Q: What chemical problem does this site pose for a binder?

A: The target is a CHRD domain-containing protein from Betaproteobacteria, and the binder is a nanobody. The site mixes greasy side chains with histidines, and beside them runs a loop whose backbone offers hydrogen-bonding groups. A binder has to cover the greasy parts without leaving polar groups unpaired. Every structure and every verdict here is computed; nothing has been measured.

Q: Here are the two starting chains, with residues counted in order along each.
Target: MKTTAVLSAALLALAGCATVQDKMPDWMPGSGAIKVSLTGAEEVPPVNTQASGSGSFRVGSDGTISGSVTTKGVQGTMAHIHQGAKGANGPVIVPLAQSGDTYSVPAGRKLTEAQMQALKAGNLYVNVHSDRYKGGEVRAQLTP
Starting nanobody: EVQLVESGGGLVQAGGSLRLSCVASGIISSDALLAWYRQPPGNERDWVATILGGFTEYADSVKGRFTVSRDNAKNTLYLQMNSLEPEDTATYYCWDQDNEIWGQGTLVTVSS

Modelled complex:
Amino acid sequence: MKTTAVLSAALLALAGCATVQDKMPDWMPGSGAIKVSLTGAEEVPPVNTQASGSGSFRVGSDGTISGSVTTKGVQGTMAHIHQGAKGANGPVIVPLAQSGDTYSVPAGRKLTEAQMQALKAGNLYVNVHSDRYKGGEVRAQLTP
Amino acid sequence: EVQLVESGGGLVQAGGSLRLSCVASGIISSDALLAWYRQPPGNERDWVATILGGFTEYADSVKGRFTVSRDNAKNTLYLQMNSLEPEDTATYYCWDQDNEIWGQGTLVTVSS
Repeated sequence: MKTTAVLSAALLALAGCATVQDKMPDWMPGSGAIKVSLTGAEEVPPVNTQASGSGSFRVGSDGTISGSVTTKGVQGTMAHIHQGAKGANGPVIVPLAQSGDTYSVPAGRKLTEAQMQALKAGNLYVNVHSDRYKGGEVRAQLTP
Repeated sequence: EVQLVESGGGLVQAGGSLRLSCVASGIISSDALLAWYRQPPGNERDWVATILGGFTEYADSVKGRFTVSRDNAKNTLYLQMNSLEPEDTATYYCWDQDNEIWGQGTLVTVSS
């Protein structure tokens, strides 16, 4: 005899008042702009280049990400945000849209909750790839 | 609702090859970010390979030996694994970032 017991005892407090749920306040860590300075020395393995980049990103409490980087001295082919610790390489998680030397997060992009935890741990990075350095020419970790 | 099902795992001798498949049961965008991960016994899930449109990228440990590809008409992601080593022993999972779903995994065991 097979007995399927579905026990869905959810103790719901049916109090009449709704609780107020607010977005992350501006004073909380991770609510402001994340500034980046991209260099070849931050690549893995390090890249000997005079190229550089700079920019900023914002990540909202719901995972929405925006921002851009601009490079100098890179003949860039593509750019991405990756998940990886400093000194390590990891997968692409956000492609960046290129316009000249500027690489921007496309509208509507969101990080997953796991990727937001990686961001808080300093385990996301941005880099710009080139034909000479297909794995990336300049890189920076995103440090909130 | 999208579900991912991996297949093609098994026991193989070192130096051998396997081809893993990941079939999606729902619609996956042709430009979706899809990836293979693997979890060695007793270890965390490690990234293996990513495909995003025409862009492919590999973990250093598998470059030159593994190839990721997809067939959009069949809603299928592939991982061709050549020159397998015992260190490639793991459960292999496919990942769809846009839908935030994992497959159930397929076990690959590489014997020396």
How does the nanobody sit on the target at the outset?

A: In the predicted complex, binder L33 in CDR1 lies against target V92 and I93. In CDR2, L52 meets target P95, F55 covers target M78, H80 and V92, and E57 hydrogen-bonds to the backbone of target V92. Framework W47 rests on target G90 and P91. In CDR3, Q97 hydrogen-bonds to target Q115 and to the backbone of target I93, while E100 touches target T112.

Q: Start with CDR2. The first variant carries T50->V, at a binder position that only brushes target P91. What does the mutation do?

A: The predicted effect is strongly negative, so T50 stays. The model no longer finds a placement it trusts, so there are no new contacts to read. Valine is close to threonine in size but lacks its hydroxyl, so lost polarity may matter. The slight original contact doesn't explain so large a drop.

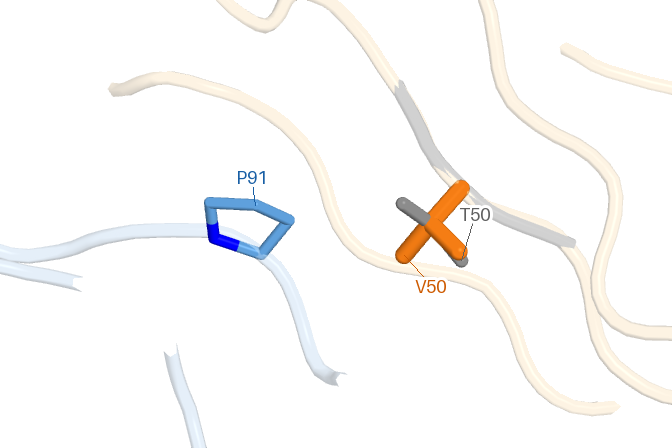
T50->V on the binder, laid onto the earlier pose near target P91, with the old side chain gray, the new one orange and the target blue. These views use one predicted model apiece and draw its polar contacts as dashes; some don't hold up in repeat predictions, and the text doesn't count them.

Q: Next is L33->F in CDR1. The leucine sits against target V92 and I93, and phenylalanine is also greasy but larger. How does it fare?

A: It is a much poorer predicted binder, and L33 is kept. The predicted placement becomes unreliable, so the fate of the contacts with V92 and I93 is unknown. The likely problem is size: a bulky ring may not fit where leucine does.

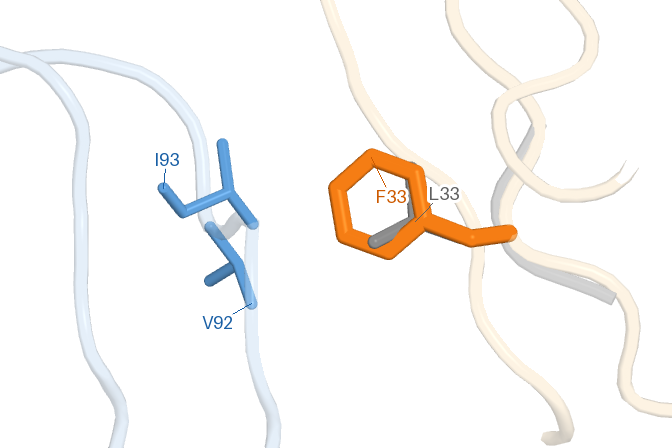
L33->F on the binder, laid onto the earlier pose beside target V92 and I93.

Q: Now a double variant in CDR2, L52->I with F55->L. L52 touches target P95, and F55 covers target M78, H80 and V92. What happens?

A: The pair ranks far lower, and neither mutation is carried forward. No dependable pose emerges for either new side chain. Losing the aromatic ring at 55 is one plausible cause, but the two changes came together, so this variant can't say which one does the harm.

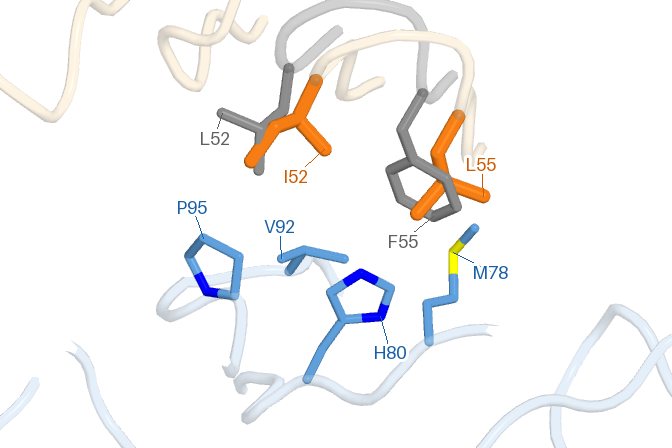
L52->I and F55->L on the binder, with target M78, H80, V92 and P95.

Q: What about E57->Y, also in CDR2? The glutamate's side chain hydrogen-bonds to the backbone of target V92.

A: The predicted effect is strongly negative, and E57 remains. The model can't place this variant with confidence, so no replacement contact can be claimed for the tyrosine. A large aromatic ring in place of a smaller, charged side chain probably disturbs that polar contact.

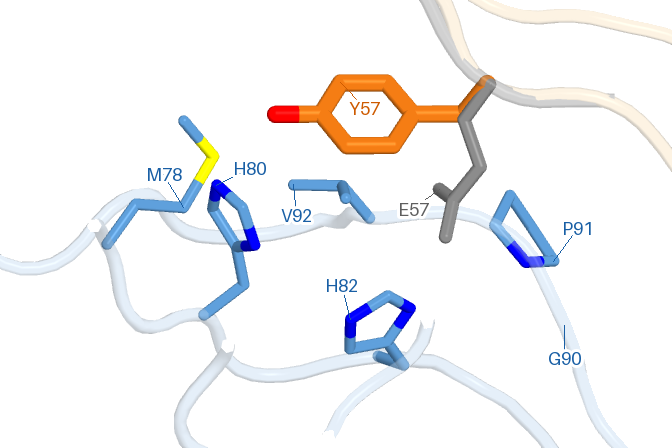
E57->Y on the binder, laid onto the earlier pose near target M78, H80, H82, G90, P91 and V92.

Q: Back to position 33, with L33->E. This puts a negative charge where leucine meets target V92 and I93. Does the site accept it?

A: Not according to the predictions: the variant ranks far lower, and the working design keeps L33. Again the pose can't be trusted. A charged side chain facing two greasy ones is a likely liability, since nothing there clearly balances the charge.

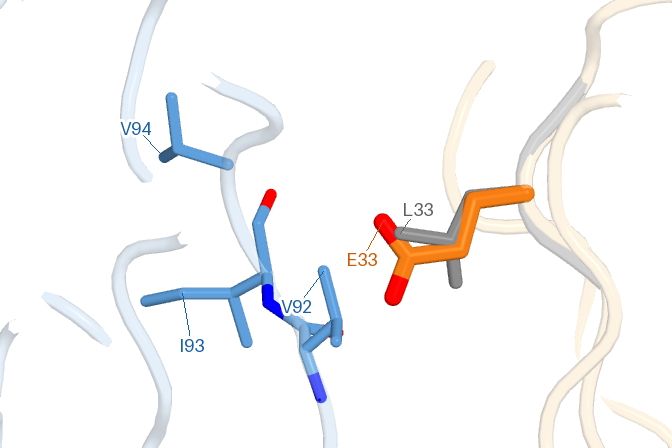
L33->E on the binder, laid onto the earlier pose beside target V92, I93 and V94.

Q: Then L33->N, which is polar but uncharged, against the same target V92 and I93?

A: This is a far better predicted binder, and N33 enters the working design. The asparagine side chain hydrogen-bonds to the backbone of target V92. Elsewhere, L52 now also touches target V92 and F55 reaches target H82. The hydrogen bonds from E57 and Q97 disappear, so the polar contacts are rearranged rather than simply added to. A short, neutral, polar side chain seems to suit this stretch of exposed backbone.

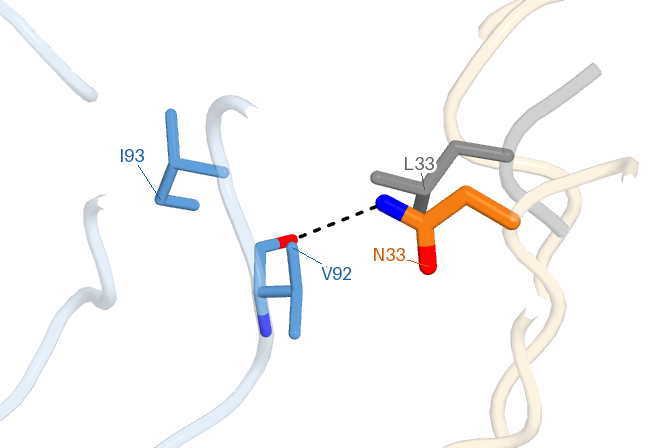
L33->N on the binder, with target V92 and I93.

Q: With N33 in place, N33->G removes the side chain that bonds to the backbone of target V92. What is the result?

A: The variant ranks far lower, and N33 stays. No reliable pose is found. Glycine has no side chain with which to make that hydrogen bond, which probably accounts for much of the loss.

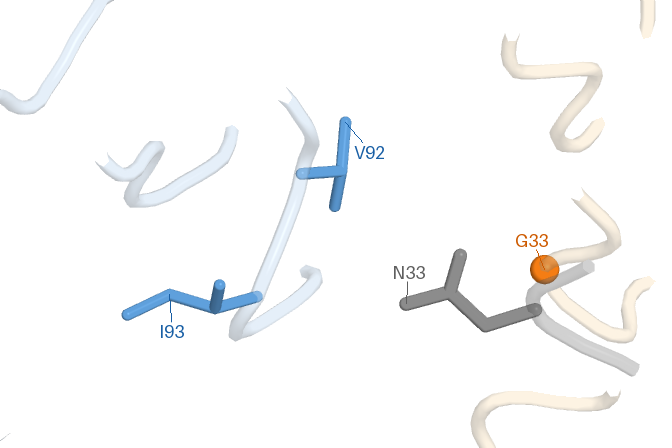
N33->G on the binder, with target V92 and I93.

Q: Turn to F55->W. In the working design, F55 spans target M78, H80, H82, V92 and H129. Can a larger aromatic do the same job?

A: It is a poorer predicted binder, by a clear but not extreme margin, so F55 is retained. W55 keeps only target H82. L52 moves off target V92 and P95 and onto M78 and H80, while N33 comes to lie against V92. The wider ring is still aromatic, but its size probably prevents it from settling as phenylalanine does.

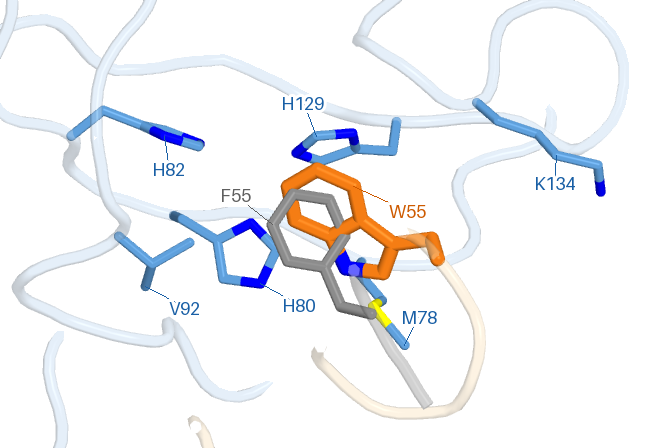
F55->W on the binder, with target M78, H80, H82, V92, H129 and K134.

Q: A double variant next: N33->L with F55->N. It gives up the hydrogen bond to the backbone of target V92 and puts a small polar group where F55 covers M78, H80, H82, V92 and H129. How does it rank?

A: Far lower, and the working design keeps both N33 and F55. The model offers no trustworthy pose. Polarity is lost at one position and greasy surface at the other, and either could be responsible; the pair doesn't separate them.

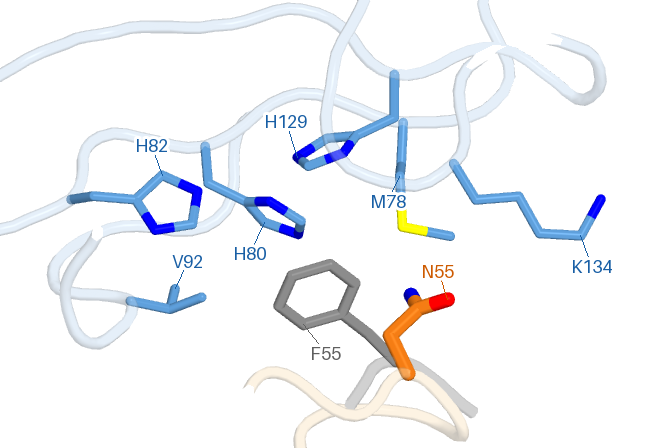
F55->N on the binder, from the variant that also carries N33->L, laid onto the earlier pose near target M78, H80, H82, V92, H129 and K134.

Q: N33->Q keeps the same amide group on a longer side chain. Can it still serve the backbone of target V92?

A: Apparently not: the predicted effect is strongly negative, and N33 stays. There is no reliable pose in which to look for the hydrogen bond. As the chemical group is unchanged, the extra length is the likely problem.

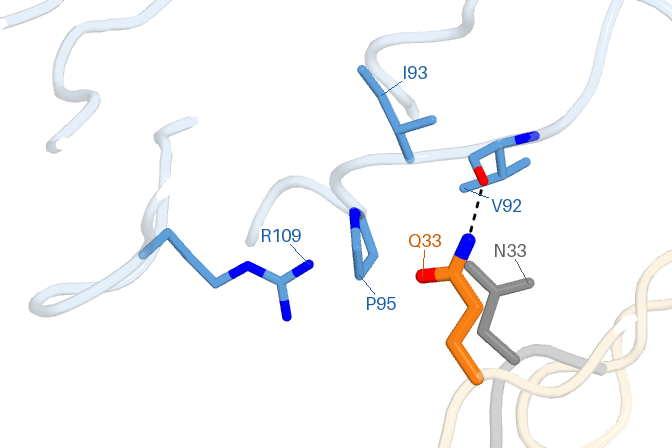
N33->Q on the binder, with target V92, I93, P95 and R109.

Q: F55->L now comes alone. It stays greasy but loses the ring that touches target M78, H80, H82, V92 and H129. Is that enough?

A: No, it is a much poorer predicted binder, and F55 remains. L55 still meets target M78 and H129, but contact with H80, H82 and V92 is gone. The smaller, non-aromatic side chain probably covers too little of the site.

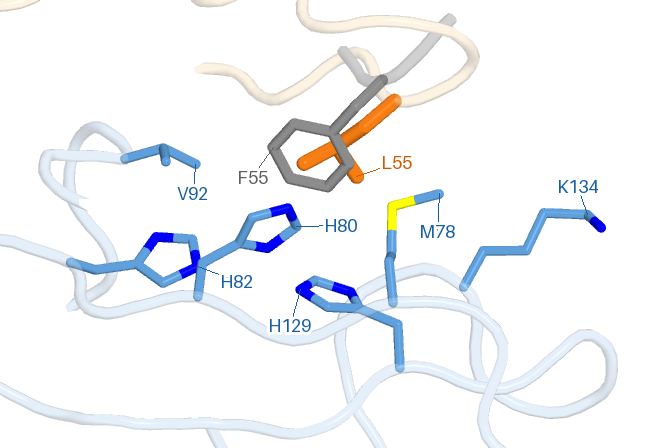
F55->L on the binder, with target M78, H80, H82, V92, H129 and K134.

Q: And L52->I alone? In the working design, L52 lies against target V92 and P95.

A: This variant ranks higher, a plain gain, and I52 joins N33 in the working design. I52 touches the same two residues, V92 and P95, so the contacts don't explain the improvement. The two side chains are equally greasy and differ only in branching, so a subtle matter of shape is possible.

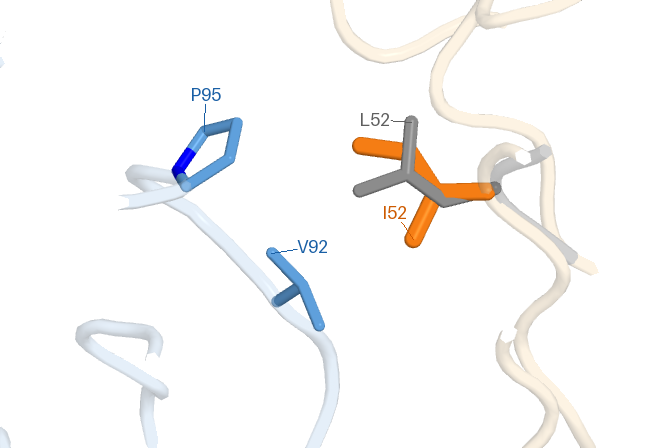
L52->I on the binder, with target V92 and P95.

Q: In CDR3, one variant combines N99->R with E100->Q. N99 has no steady contact with the target, and E100 only grazes target T112. What do they do together?

A: The predicted effect is positive, and both mutations are carried forward. R99 still has no lasting contact, and Q100 still just grazes T112. Together they make the loop more positive, but no contact shows why that would help, and the gain can't be assigned to either one.

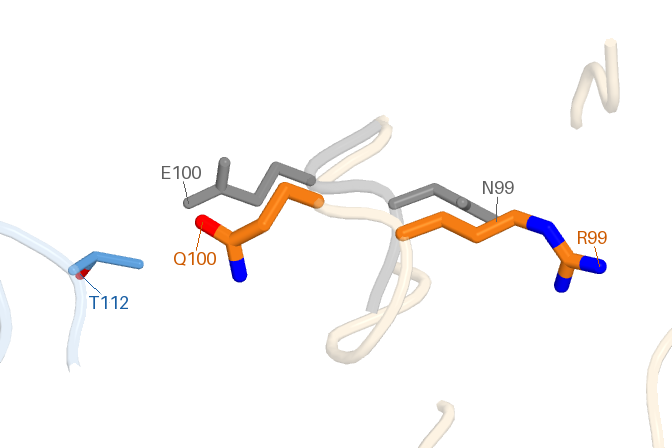
N99->R and E100->Q on the binder, with target T112.

Q: Q97->L makes CDR3 greasier. Q97 currently has light contact with target V92, I93 and Q115. Is the trade worthwhile?

A: The variant ranks far lower, so Q97 stays. L97 does rest against target V92, and its own backbone hydrogen-bonds to target R109. Yet the whole pose shifts: N33 loses its hydrogen bond to V92, W47 leaves target N89, and I52 swaps P95 for H80. F55 picks up target K134 and G135. Losing a polar side chain here may favor a different, less suitable placement.

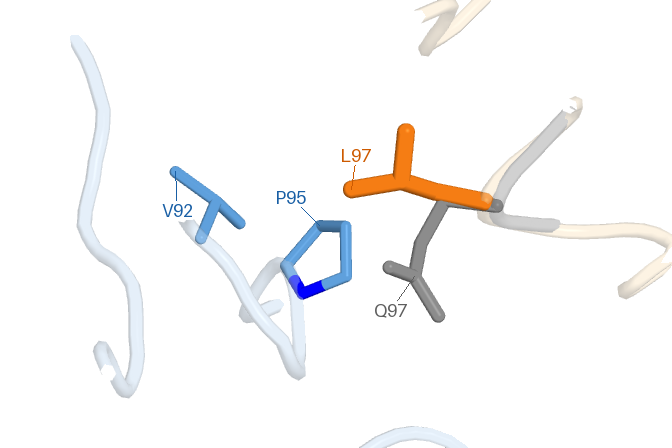
Q97->L on the binder, with the old binder laid onto the new pose near target V92 and P95.

Q: F55->N returns, this time without a partner. It replaces the ring over target M78, H80, H82, V92 and H129. Does it fare differently alone?

A: It is still a much poorer predicted binder, and F55 is kept. The model finds no dependable pose. A small polar side chain probably can't replace the greasy, aromatic cover that phenylalanine provides.

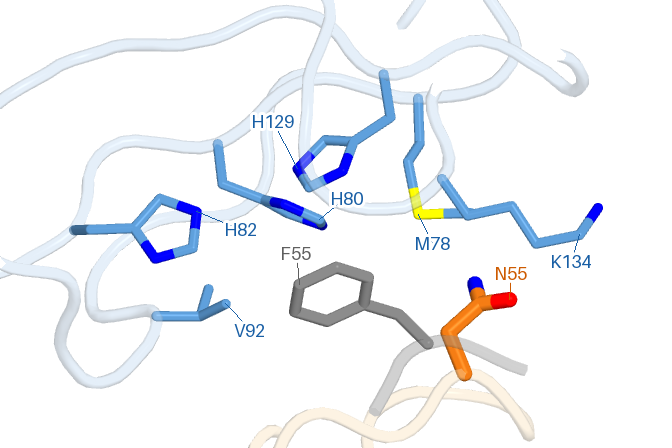
F55->N on the binder, with target M78, H80, H82, V92, H129 and K134.

Q: What of D98->Q in CDR3, where the aspartate lightly touches target R109?

A: It ranks lower, though not drastically, and D98 remains. Q98 has no steady contact with the target. The simplest inference is charge: aspartate is negative and can attract the positive arginine, whereas glutamine is neutral.

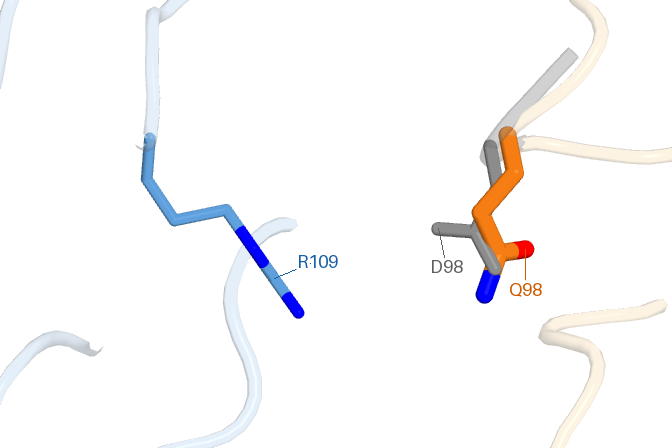
D98->Q on the binder, with target R109.

Q: Now D98->Q is joined by N33->D. N33 hydrogen-bonds to the backbone of target V92, and D98 lies near target R109. What does the pair do?

A: The predicted effect is strongly negative, and neither mutation is kept. D33 only skims target V92, I93 and V94, without the hydrogen bond, and Q98 stays loosely near R109. W47 loses N89, T50 loses V92 and F55 loses H82. D98->Q alone costs less, which suggests that the charge brought in by D33 adds to the harm, though N33->D isn't tested by itself.

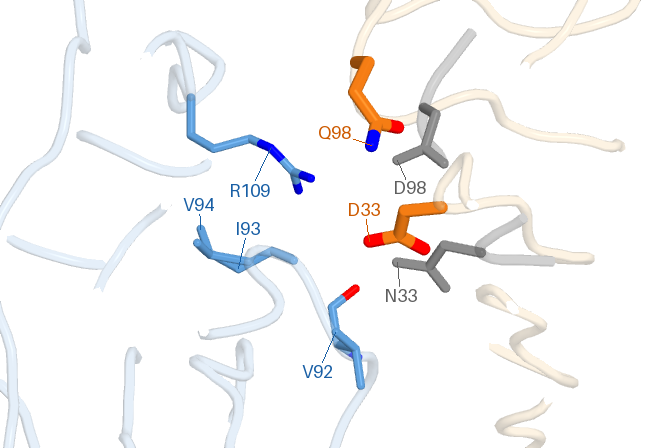
N33->D and D98->Q on the binder, with target V92, I93, V94 and R109.

Q: And F55->E, which places a negative charge over target M78, H80, H82, V92 and H129?

A: It is a much poorer predicted binder, and F55 stays. No reliable pose results. Glutamate gives up both the ring and the greasy surface, and its charge is probably a poor match for M78 and V92.

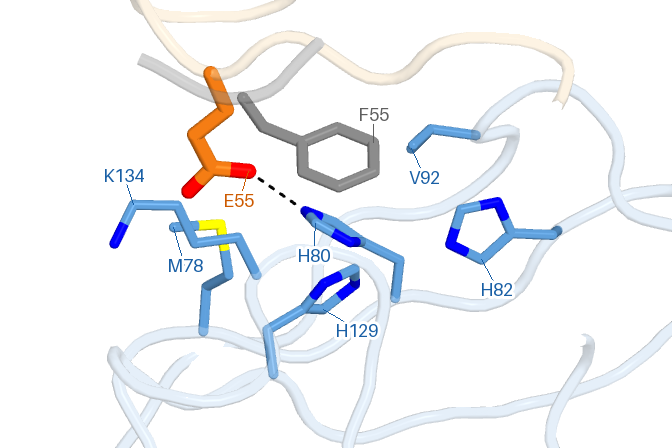
F55->E on the binder, with target M78, H80, H82, V92, H129 and K134.

Q: Which design ends up on top, then?

A: The best is the working design with L33->N, L52->I, N99->R and E100->Q, which ranks far above the starting nanobody. Its predicted interface is confident.
Final nanobody: EVQLVESGGGLVQAGGSLRLSCVASGIISSDANLAWYRQPPGNERDWVATIIGGFTEYADSVKGRFTVSRDNAKNTLYLQMNSLEPEDTATYYCWDQDRQIWGQGTLVTVSS

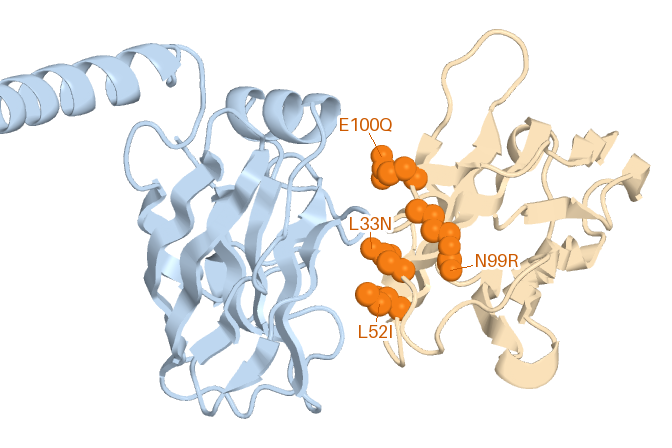
The whole final complex, with the target pale blue, the binder pale orange and the side chains that differ from the start shown as orange spheres.

Q: What, in the end, does this target want from a binder?

A: The predictions favor a short, neutral, polar side chain at position 33, where asparagine hydrogen-bonds to the backbone of target V92. Glycine lacks the group and glutamine seems too long. Phenylalanine and glutamate also fail there, though in the starting design, and aspartate fails alongside D98->Q.

At 55 they favor phenylalanine, lying across target M78, H80, H82, V92 and H129. Tryptophan costs something; leucine, asparagine and glutamate cost far more. Greasiness alone isn't enough, and neither is an aromatic ring of any size.

At 52, a compact greasy side chain against target V92 and P95 suits the site, with isoleucine preferred over leucine once N33 is present. W47 rests on target N89, G90 and P91, and T50 on V92; W47 is never varied, and T50->V does badly in the starting design. E57->Y also does badly there, but E57's hydrogen bond is absent from the final interface, so its role is less certain.

In CDR3, the predictions favor keeping Q97 polar and D98 negative near target R109. R99 and Q100 help as a pair, for reasons the contacts don't reveal. The main things to avoid are a charge at 33 or 55, a lost ring at 55, and a greasier 97 that lets the whole binder shift.